The target is bis(5'-nucleosyl)-tetraphosphatase [asymmetrical].

Target sequence: MPVEKSAGAVIFSRADKKVDERSFVSPRRSAPVIEYLLLHYQAGHWDFPKGNIEKGEKLEETVKREVKEETGIEDIKFISGFKESIKYFYKLKGRNVFKTVTFFLAEAETKKVKISWEHIDYQWLPYQEAIAQLTFKNAKEILKKANHFLSKKGV

Starting binder sequence: DEEEEYEQIPVDSSEFSFEIIAVLMQVVQELLAEGDLEDALEILEVMREILENGLANGDPKYRPKIEYLYEQASRLMAAVEEMMQ

Computed backbone of the complex, before any changes:
């Protein structure tokens, strides 16, 4: 099959900055730290949750299903106005496969993750660490757009 | 197959490449041979977007070749659209 279509999401969580217990300064509410969910795939790369679009699914339905299957997270809230695609070729058994992945941006209500058999590990990382951890340039570009989008929305 | 995806070749409509156009045409030909007309149209649309960028932002030296490729993609799109009716 020379064409694959997938949908996924940049999943983030707002974690209050923890007071350093070794600090003697009274805690002050700072801006929440945004952390992004990355998955460590069996093949060795780090990427966002995503999966193939099934017949009859709307893209958001694919995202909810794949996020639940891959991470166990059921309650995500889509951030309106973010829908970004990447397109690329890869080789599968000597054939060029054209792949399109559409990414949404969504807030997870929980940071508890139960990874699927498809993955080795997961991490919640703030932006700079998440950028460094992601394997592919196109995934890094998606995260840059998502982080910028969140900053403009005052999130 | 995740290991094969490590060799991703990005397709970005804001960046022009004759090599990307050639690979896209190969995929279109495979899709047409398999009767996947809707997917073929989608790839042809991606090709035209890349070619339009090449006409707008590319080296003027290659404009005649880019125009030729744009015409060929457009003619093929029209033919595929007719087949779908």
């Amino acid at each position: 099959m020379p064409v694959e279509k997938s949908a996924g999401a940049v999943i983030f969580s707002r974690a209050d900055k923890k007071v350093d217990e070794r600090s003697f300064v009274s805690p002050r509410r700072s801006a929440p730290v945004i952390e992004y969910l990355l998955l460590h795939y069996q093949a060795g790369h780090w990427d966002f949750p995503k999966g193939n679009i099934e017949k009859g699914e709307k893209l958001e339905e694919t995202v909810k299903r794949e996020v639940k299957e891959e991470t166990g997270i059921e309650d995500i809230k889509f951030i309106s106005g973010f829908k970004e695609s990447i397109k690329y070729f890869y080789k599968l058994k000597g054939r060029n496969v054209f792949k399109t992945v559409t990414f949404f941006l969504a807030e997870a209500e929980t940071k508890k993750v139960k990874i699927s058999w498809e993955h080795i590990d997961y991490q919640w990382l703030p932006y700079q660490e998440a950028i460094a951890q992601l394997t592919f340039k196109n995934a890094k570009e998606i995260l840059k757009k998502a982080n910028h989008f969140l900053s403009k929305k005052g999130v | 197959d995740e290991e094969e995806e490590y060799e991703q070749i990005p397709v970005d409509s804001s960046e022009f490449s004759f090599e990307i156009i050639a690979v896209l045409m190969q995929v279109v030909q495979e899709l047409l041979a398999e009767g996947d007309l809707e997917d073929a149209l989608e790839i042809l649309e991606v090709m035209r977007e890349i070619l339009e960028n090449g006409l707008a932002n590319g080296d003027p030296k290659y404009r005649p070749k880019i125009e030729y490729l744009y015409e060929q993609a457009s003619r093929l799109m029209a033919a595929v659209e007719e087949m779908m009716q």

Every structure and every statement about binding here comes from computer prediction, not measurement.

Q: The first trial makes the binder changes Glu7Asp, in a loop, and Ile20Thr, in helix 1. Both old residues graze the target's Phe89, and Glu7 also brushes Tyr90. What happens?

A: Predicted affinity holds steady. The new residues make the same faint contacts, so there is probably little to lose here. The starting binder remains the best design so far.

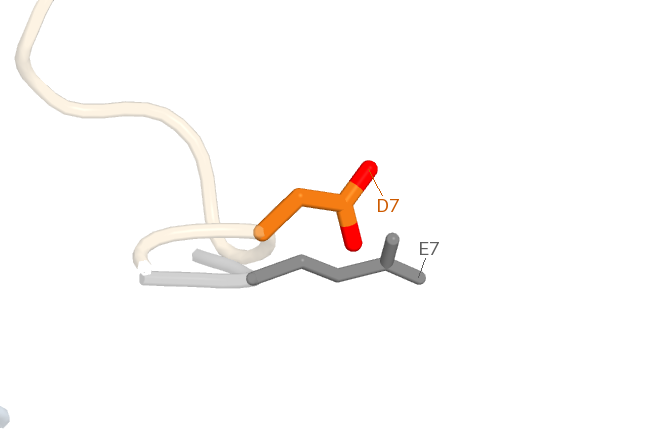
Close-up of Glu7Asp, old side chain gray and new one orange; target residues, blue in these close-ups, are too distant to be drawn here. Throughout, dashed lines are the polar contacts of just the one model drawn; some don't hold up in repeat predictions, and the text doesn't count them.

Q: The binder's loop residue Gln8 rests against the target's Tyr88 and Phe136. What does Gln8Tyr do?

A: The design is predicted to bind more weakly, and the change is dropped. Its placement on the target is uncertain, so contacts cannot explain the result. A rigid ring may fit poorly beside these aromatic residues.

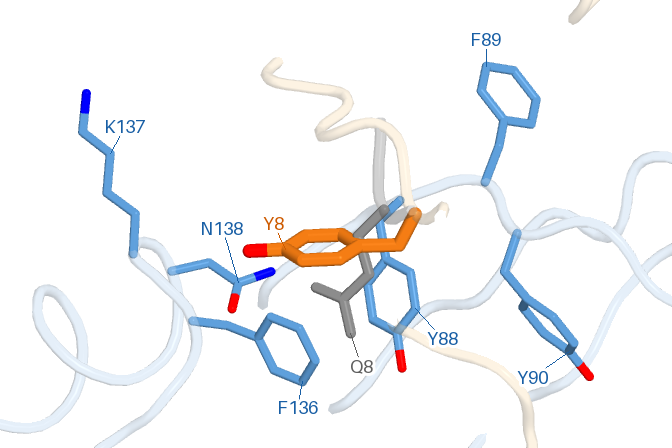
Gln8Tyr, with target residues including Tyr88 and Phe136.

Q: The binder's Val11 forms a backbone hydrogen bond with the target's Lys87 and nestles against Lys87, Tyr88, Phe89 and Phe98. Loop residue Ser17 and helix 3 residue Ala73 have no lasting target contact. How do Val11Ala, Ser17Asn and Ala73Val fare together?

A: Predicted affinity falls sharply, and none is kept. No reliable bound arrangement emerges. Shrinking Val11 is the likeliest cause, since alanine would fill less of that hydrophobic patch, but the other changes could contribute.

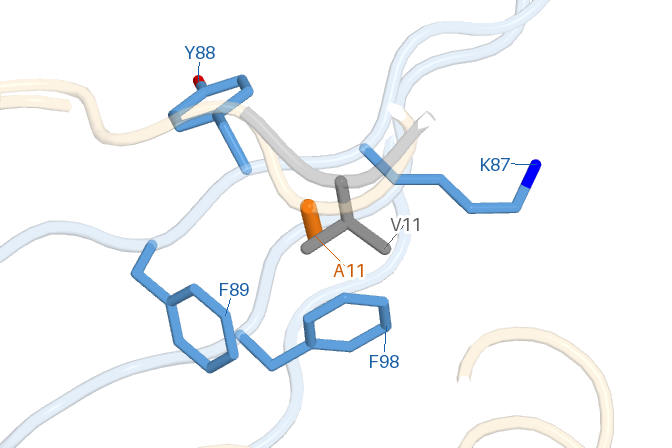
Val11Ala, with the target's Lys87, Tyr88, Phe89 and Phe98.

Q: What about Gln8Arg, Pro10Gln and Ile20Thr in the binder? Gln8 lies against the target's Tyr88 and Phe136, Pro10 skims Lys87 and Tyr88, and Ile20 grazes Phe89.

A: The combination is predicted to be harmful and is discarded. Arg8 keeps the aromatic contacts and forms a salt bridge with the target's Asp47, but sits near the positive Lys50. Gln10 meets the target's Asn138, while Thr20 loses touch. Charge repulsion or a floppier loop without proline could be responsible.

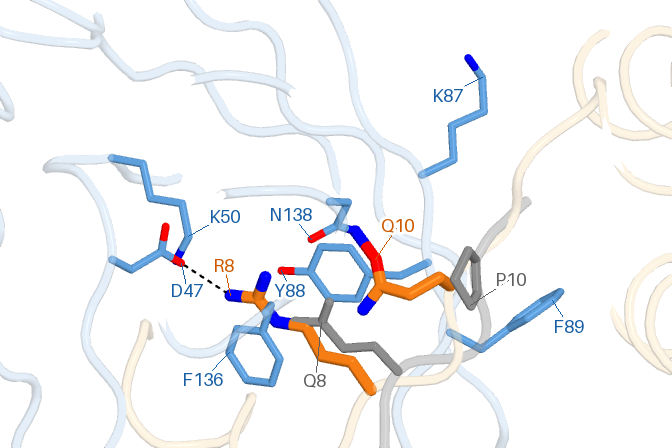
Gln8Arg and Pro10Gln, with target residues including Asp47, Lys50, Tyr88, Phe136 and Asn138.

Q: In binder helix 2, Ile43 contacts the target's Val3 and Phe98. What comes of Ile43Val?

A: It is predicted to be harmless, though it is not adopted. The shorter valine still reaches Phe98, suggesting that the lost Val3 contact is dispensable.

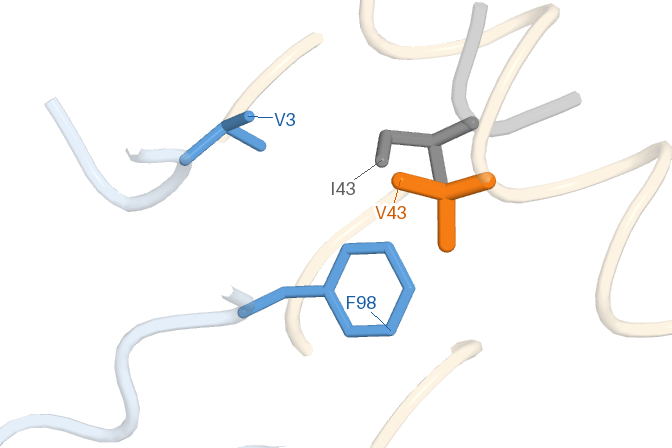
Ile43Val, with the target's Val3 and Phe98.

Q: Near the binder's N-terminus, Glu4 leans on the target's Leu92. Does Glu4Thr make a difference?

A: Predicted affinity barely moves, so Glu4 stays. Thr4 finds no consistent partner, which suggests the Leu92 contact adds little.

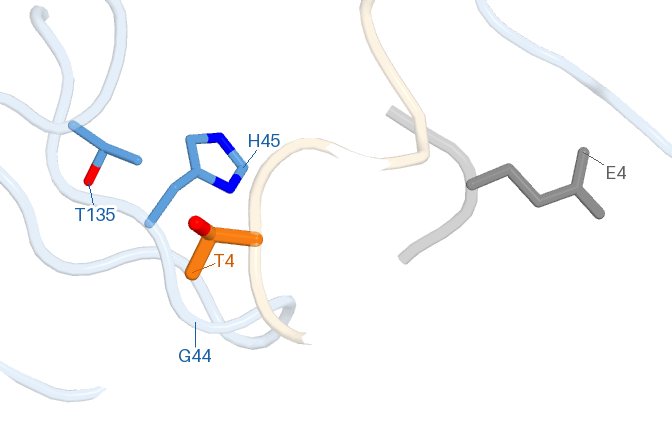
Glu4Thr, with the old binder laid onto the new pose and the target's Gly44, His45 and Thr135.

Q: The binder's Glu2 brushes the target's Tyr41, Ala43 and His45, while Tyr6 sits against Ala43, His45, Thr135 and Phe136. What follows from Glu2Thr with Tyr6Asp?

A: The design is predicted to bind about as tightly, and neither change is retained. Thr2 contacts the target's Tyr90 and hydrogen-bonds to Lys99, while Asp6 only skims Phe136. The binder's tail seems able to trade one set of contacts for another.

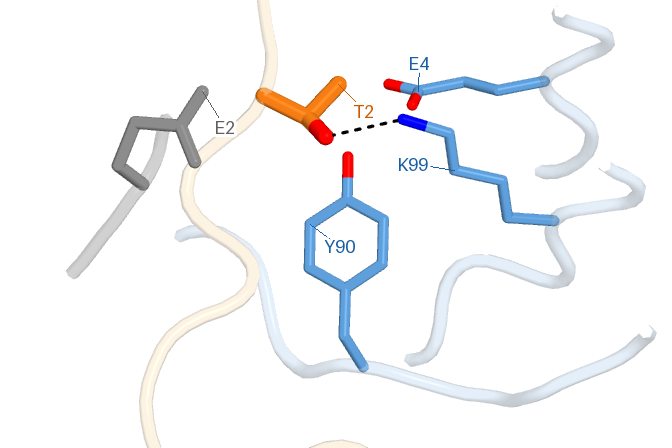
Glu2Thr, with the old binder laid onto the new pose and the target's Glu4, Tyr90 and Lys99.

Q: Binder loop residue Ser13 has no steady partner on the target, and Val27 in helix 1 touches the target's Phe89. How does Ser13Pro with Val27Ile turn out?

A: Predicted affinity rises, making this the best design so far. Ile27 keeps Phe89 and also reaches the target's Pro2, while Pro13 stays clear of the interface. The larger hydrophobic side chain may fill space better, and proline may stiffen the loop, but their effects are not separated.

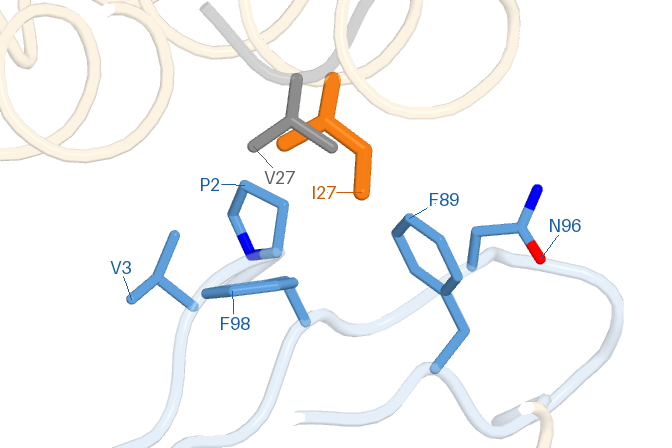
Val27Ile, with the target's Pro2, Val3, Phe89, Asn96 and Phe98.

Q: The next trial makes Glu4Asp, Glu42Asn and Ile43Val in the binder. Glu4 now grazes the target's Tyr90 and Lys91, helix 2 residue Glu42 forms a salt bridge with Lys5, and Ile43 contacts Val3 and Phe98. What is the effect?

A: The set is predicted to be harmless but is not carried forward. Asp4 keeps the faint contacts, Asn42 merely brushes Lys5, and Val43 holds on to Phe98. The salt bridge appears expendable.

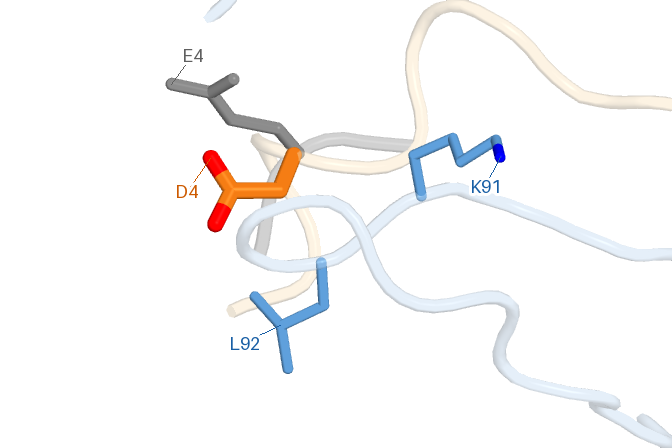
Glu4Asp, with the target's Lys91 and Leu92.

Q: What if the binder takes Tyr6Gly, Ile9Val and Ile43Val? Tyr6 now only skims the target's Ala43 and Phe136, loop residue Ile9 makes a backbone hydrogen bond with Phe89, and Ile43 touches Val3 and Phe98.

A: This version is predicted to bind more tightly and becomes the best design so far. Val9 keeps the backbone bond and also settles against Phe89, Gly6 grazes Phe136, and Val43 retains Phe98. The binder's Gln8 gains a hydrogen bond to the target's Tyr88. Since Ile43Val alone was neutral, the loop changes probably matter more, perhaps by seating the loop better along the target's strand.

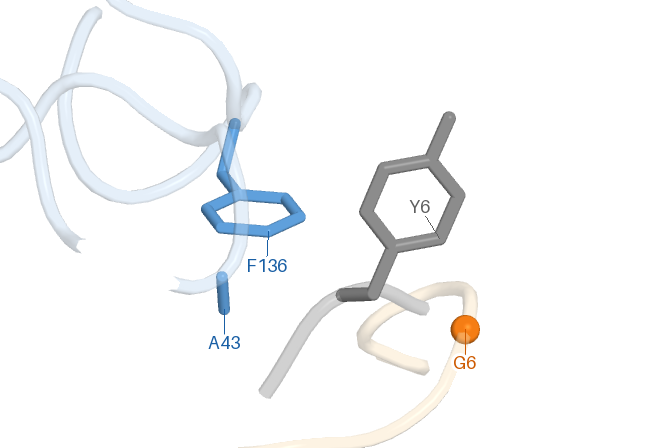
Tyr6Gly, with the target's Ala43 and Phe136.

Q: In this design, the binder's Pro10 rests on the target's Asn138, Ile27 contacts Pro2, Phe89 and Phe98, and Glu42 pairs with Lys5. What do Pro10Ala, Ile27Val and Glu42Ile do?

A: Predicted affinity falls steeply, and all are rejected. Each new residue makes only glancing contacts. The binder's Leu24 loses the target's Phe89, Asp39 gains Val3, and Asp1 approaches the like-charged Glu118. Looser hydrophobic packing and loss of the proline are plausible causes, though no single change can be blamed.

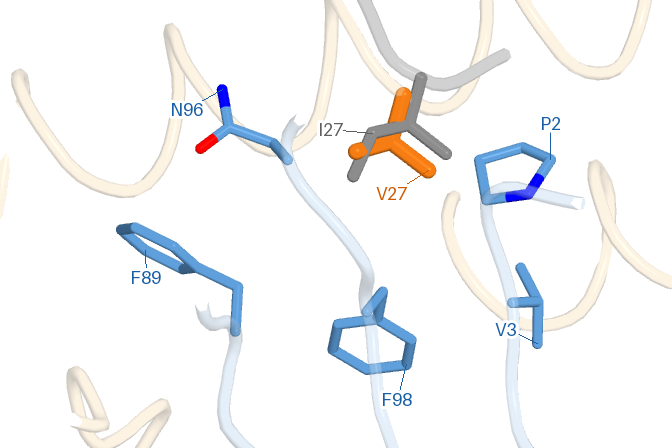
Ile27Val, with the target's Pro2, Val3, Phe89, Asn96 and Phe98.

Q: Glu19, in binder helix 1, makes no regular contact with the target. What does Glu19Tyr bring?

A: Predicted affinity is essentially unchanged, and Glu19 stays. Tyr19 reaches the target's Phe89, but the binder's Leu24 and Ile27 lose that ring, with Ile27 picking up Asn96. The gains and losses may cancel.

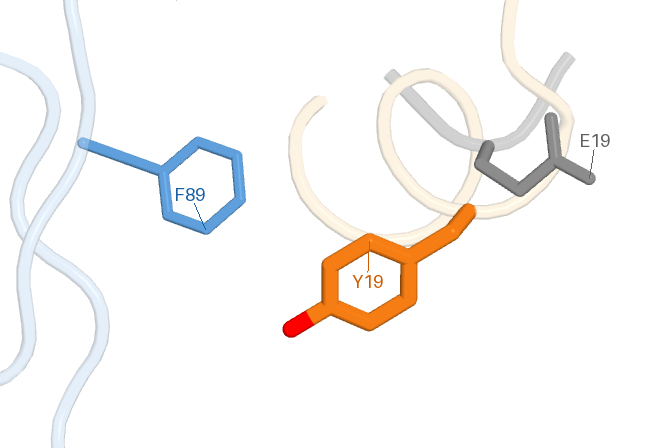
Glu19Tyr, with the target's Phe89.

Q: The binder's Glu30, in helix 1, forms a salt bridge with the target's Arg95. How does the charge reversal Glu30Arg fare?

A: It is predicted to be helpful, giving a new best design so far. Arg30 lies against the target's Pro2 and Arg95 and hydrogen-bonds to the backbone of Asn96, while the binder's Ile27 trades Phe89 for Asn96. Arginine's reach and hydrogen bonding apparently outweigh placing two positive charges close together.

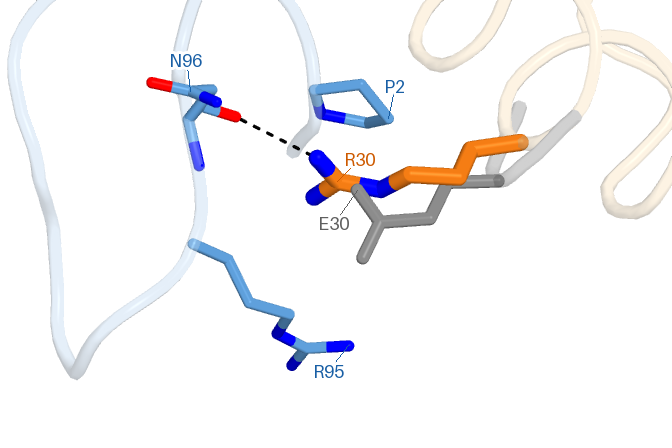
Glu30Arg, with the target's Pro2, Arg95 and Asn96.

Q: The binder's Glu42 still forms its salt bridge with the target's Lys5. What does Glu42Asn do alone?

A: The design is predicted to bind about as well, and Glu42 is left in place. Asn42 makes only slight contact with Lys5. Water may compete for these charges, leaving the bridge worth little.

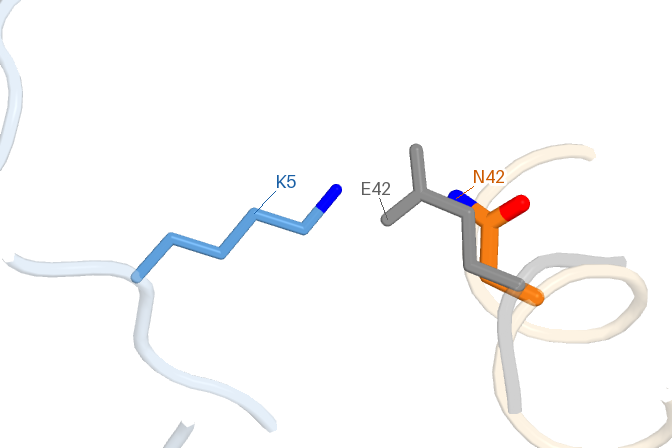
Glu42Asn, with the target's Lys5.

Q: Leu31, in binder helix 1, sits against the target's Pro2 and Val3. What is the result of Leu31Gln?

A: The design is predicted to bind far more weakly, so leucine stays. Gln31 only brushes the target's Met1, Pro2 and Val3. The binder's Ile27 and Arg30 also lose Pro2, and Leu24 loses Phe89. A polar amide probably suits this greasy spot poorly, loosening the helix's wider grip.

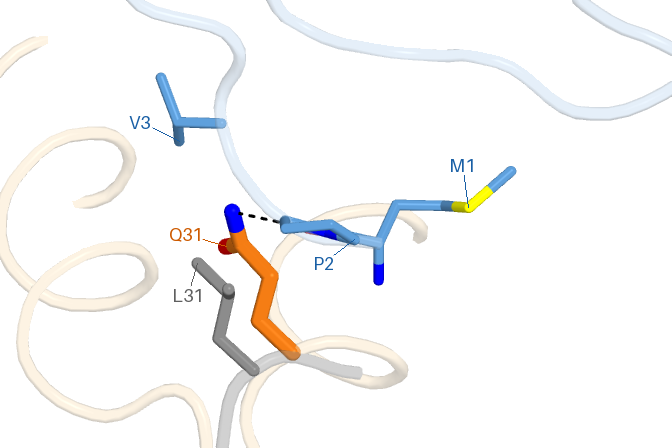
Leu31Gln, with the target's Met1, Pro2 and Val3.

Q: The binder's Gln8 hydrogen-bonds to the target's Tyr88 and lies against it and Phe136, while Val9 contacts Phe89 and bonds to its backbone. What happens with Gln8Lys and Val9Tyr?

A: Predicted affinity falls, and neither change is kept. Tyr9 preserves valine's contacts, and Lys8 stays against both rings but loses the hydrogen bond. That loss may matter, although the bulk of Tyr9 could also contribute.

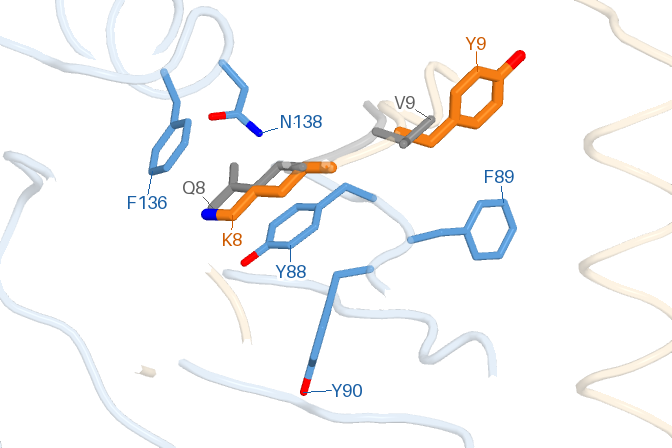
Gln8Lys and Val9Tyr, with the target's Tyr88, Phe89, Tyr90, Phe136 and Asn138.

The best design overall carries Tyr6Gly, Ile9Val, Ser13Pro, Val27Ile, Glu30Arg and Ile43Val, and is predicted to bind far more tightly than the starting binder, with a confidently modelled interface.

Final binder sequence: DEEEEGEQVPVDPSEFSFEIIAVLMQIVQRLLAEGDLEDALEVLEVMREILENGLANGDPKYRPKIEYLYEQASRLMAAVEEMMQ

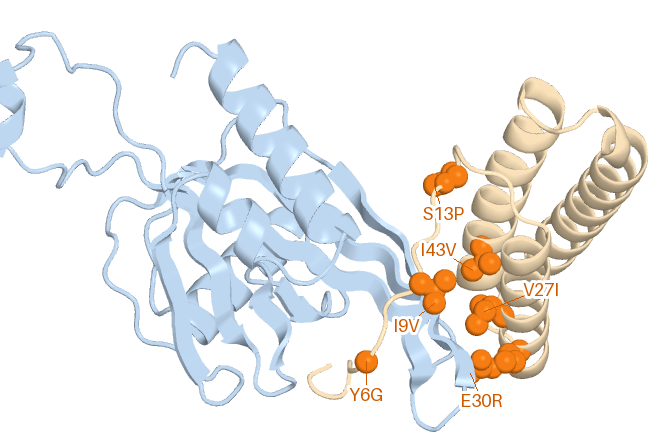
The final complex, with the target pale blue, the binder pale orange and side chains that differ from the start as orange spheres.

Q: What does this target want from a binder?

A: The predictions favor a loop that pairs backbones with the target's strand at Lys87 and Phe89, using compact, branched valines at binder positions 9 and 11. They also favor a neutral glutamine at binder position 8, beside the target's Tyr88 and Phe136.

The target's Pro2, Val3, Phe89 and Phe98 are best covered by hydrophobic side chains, here the binder's Ile20, Val23, Leu24, Ile27, Leu31, Val43 and Val46. At binder position 30, an arginine that reaches the target's Asn96 backbone is preferred to a salt-bridging glutamate. The binder's N-terminal tail is fairly tolerant, and its Glu42 salt bridge is optional.

The clearest thing to avoid is a polar residue such as glutamine at binder position 31. Every trial replacing the binder's Gln8 or Pro10, or shrinking Val11 or Ile27, also lowers predicted affinity, though only Gln8Tyr among these is tested alone.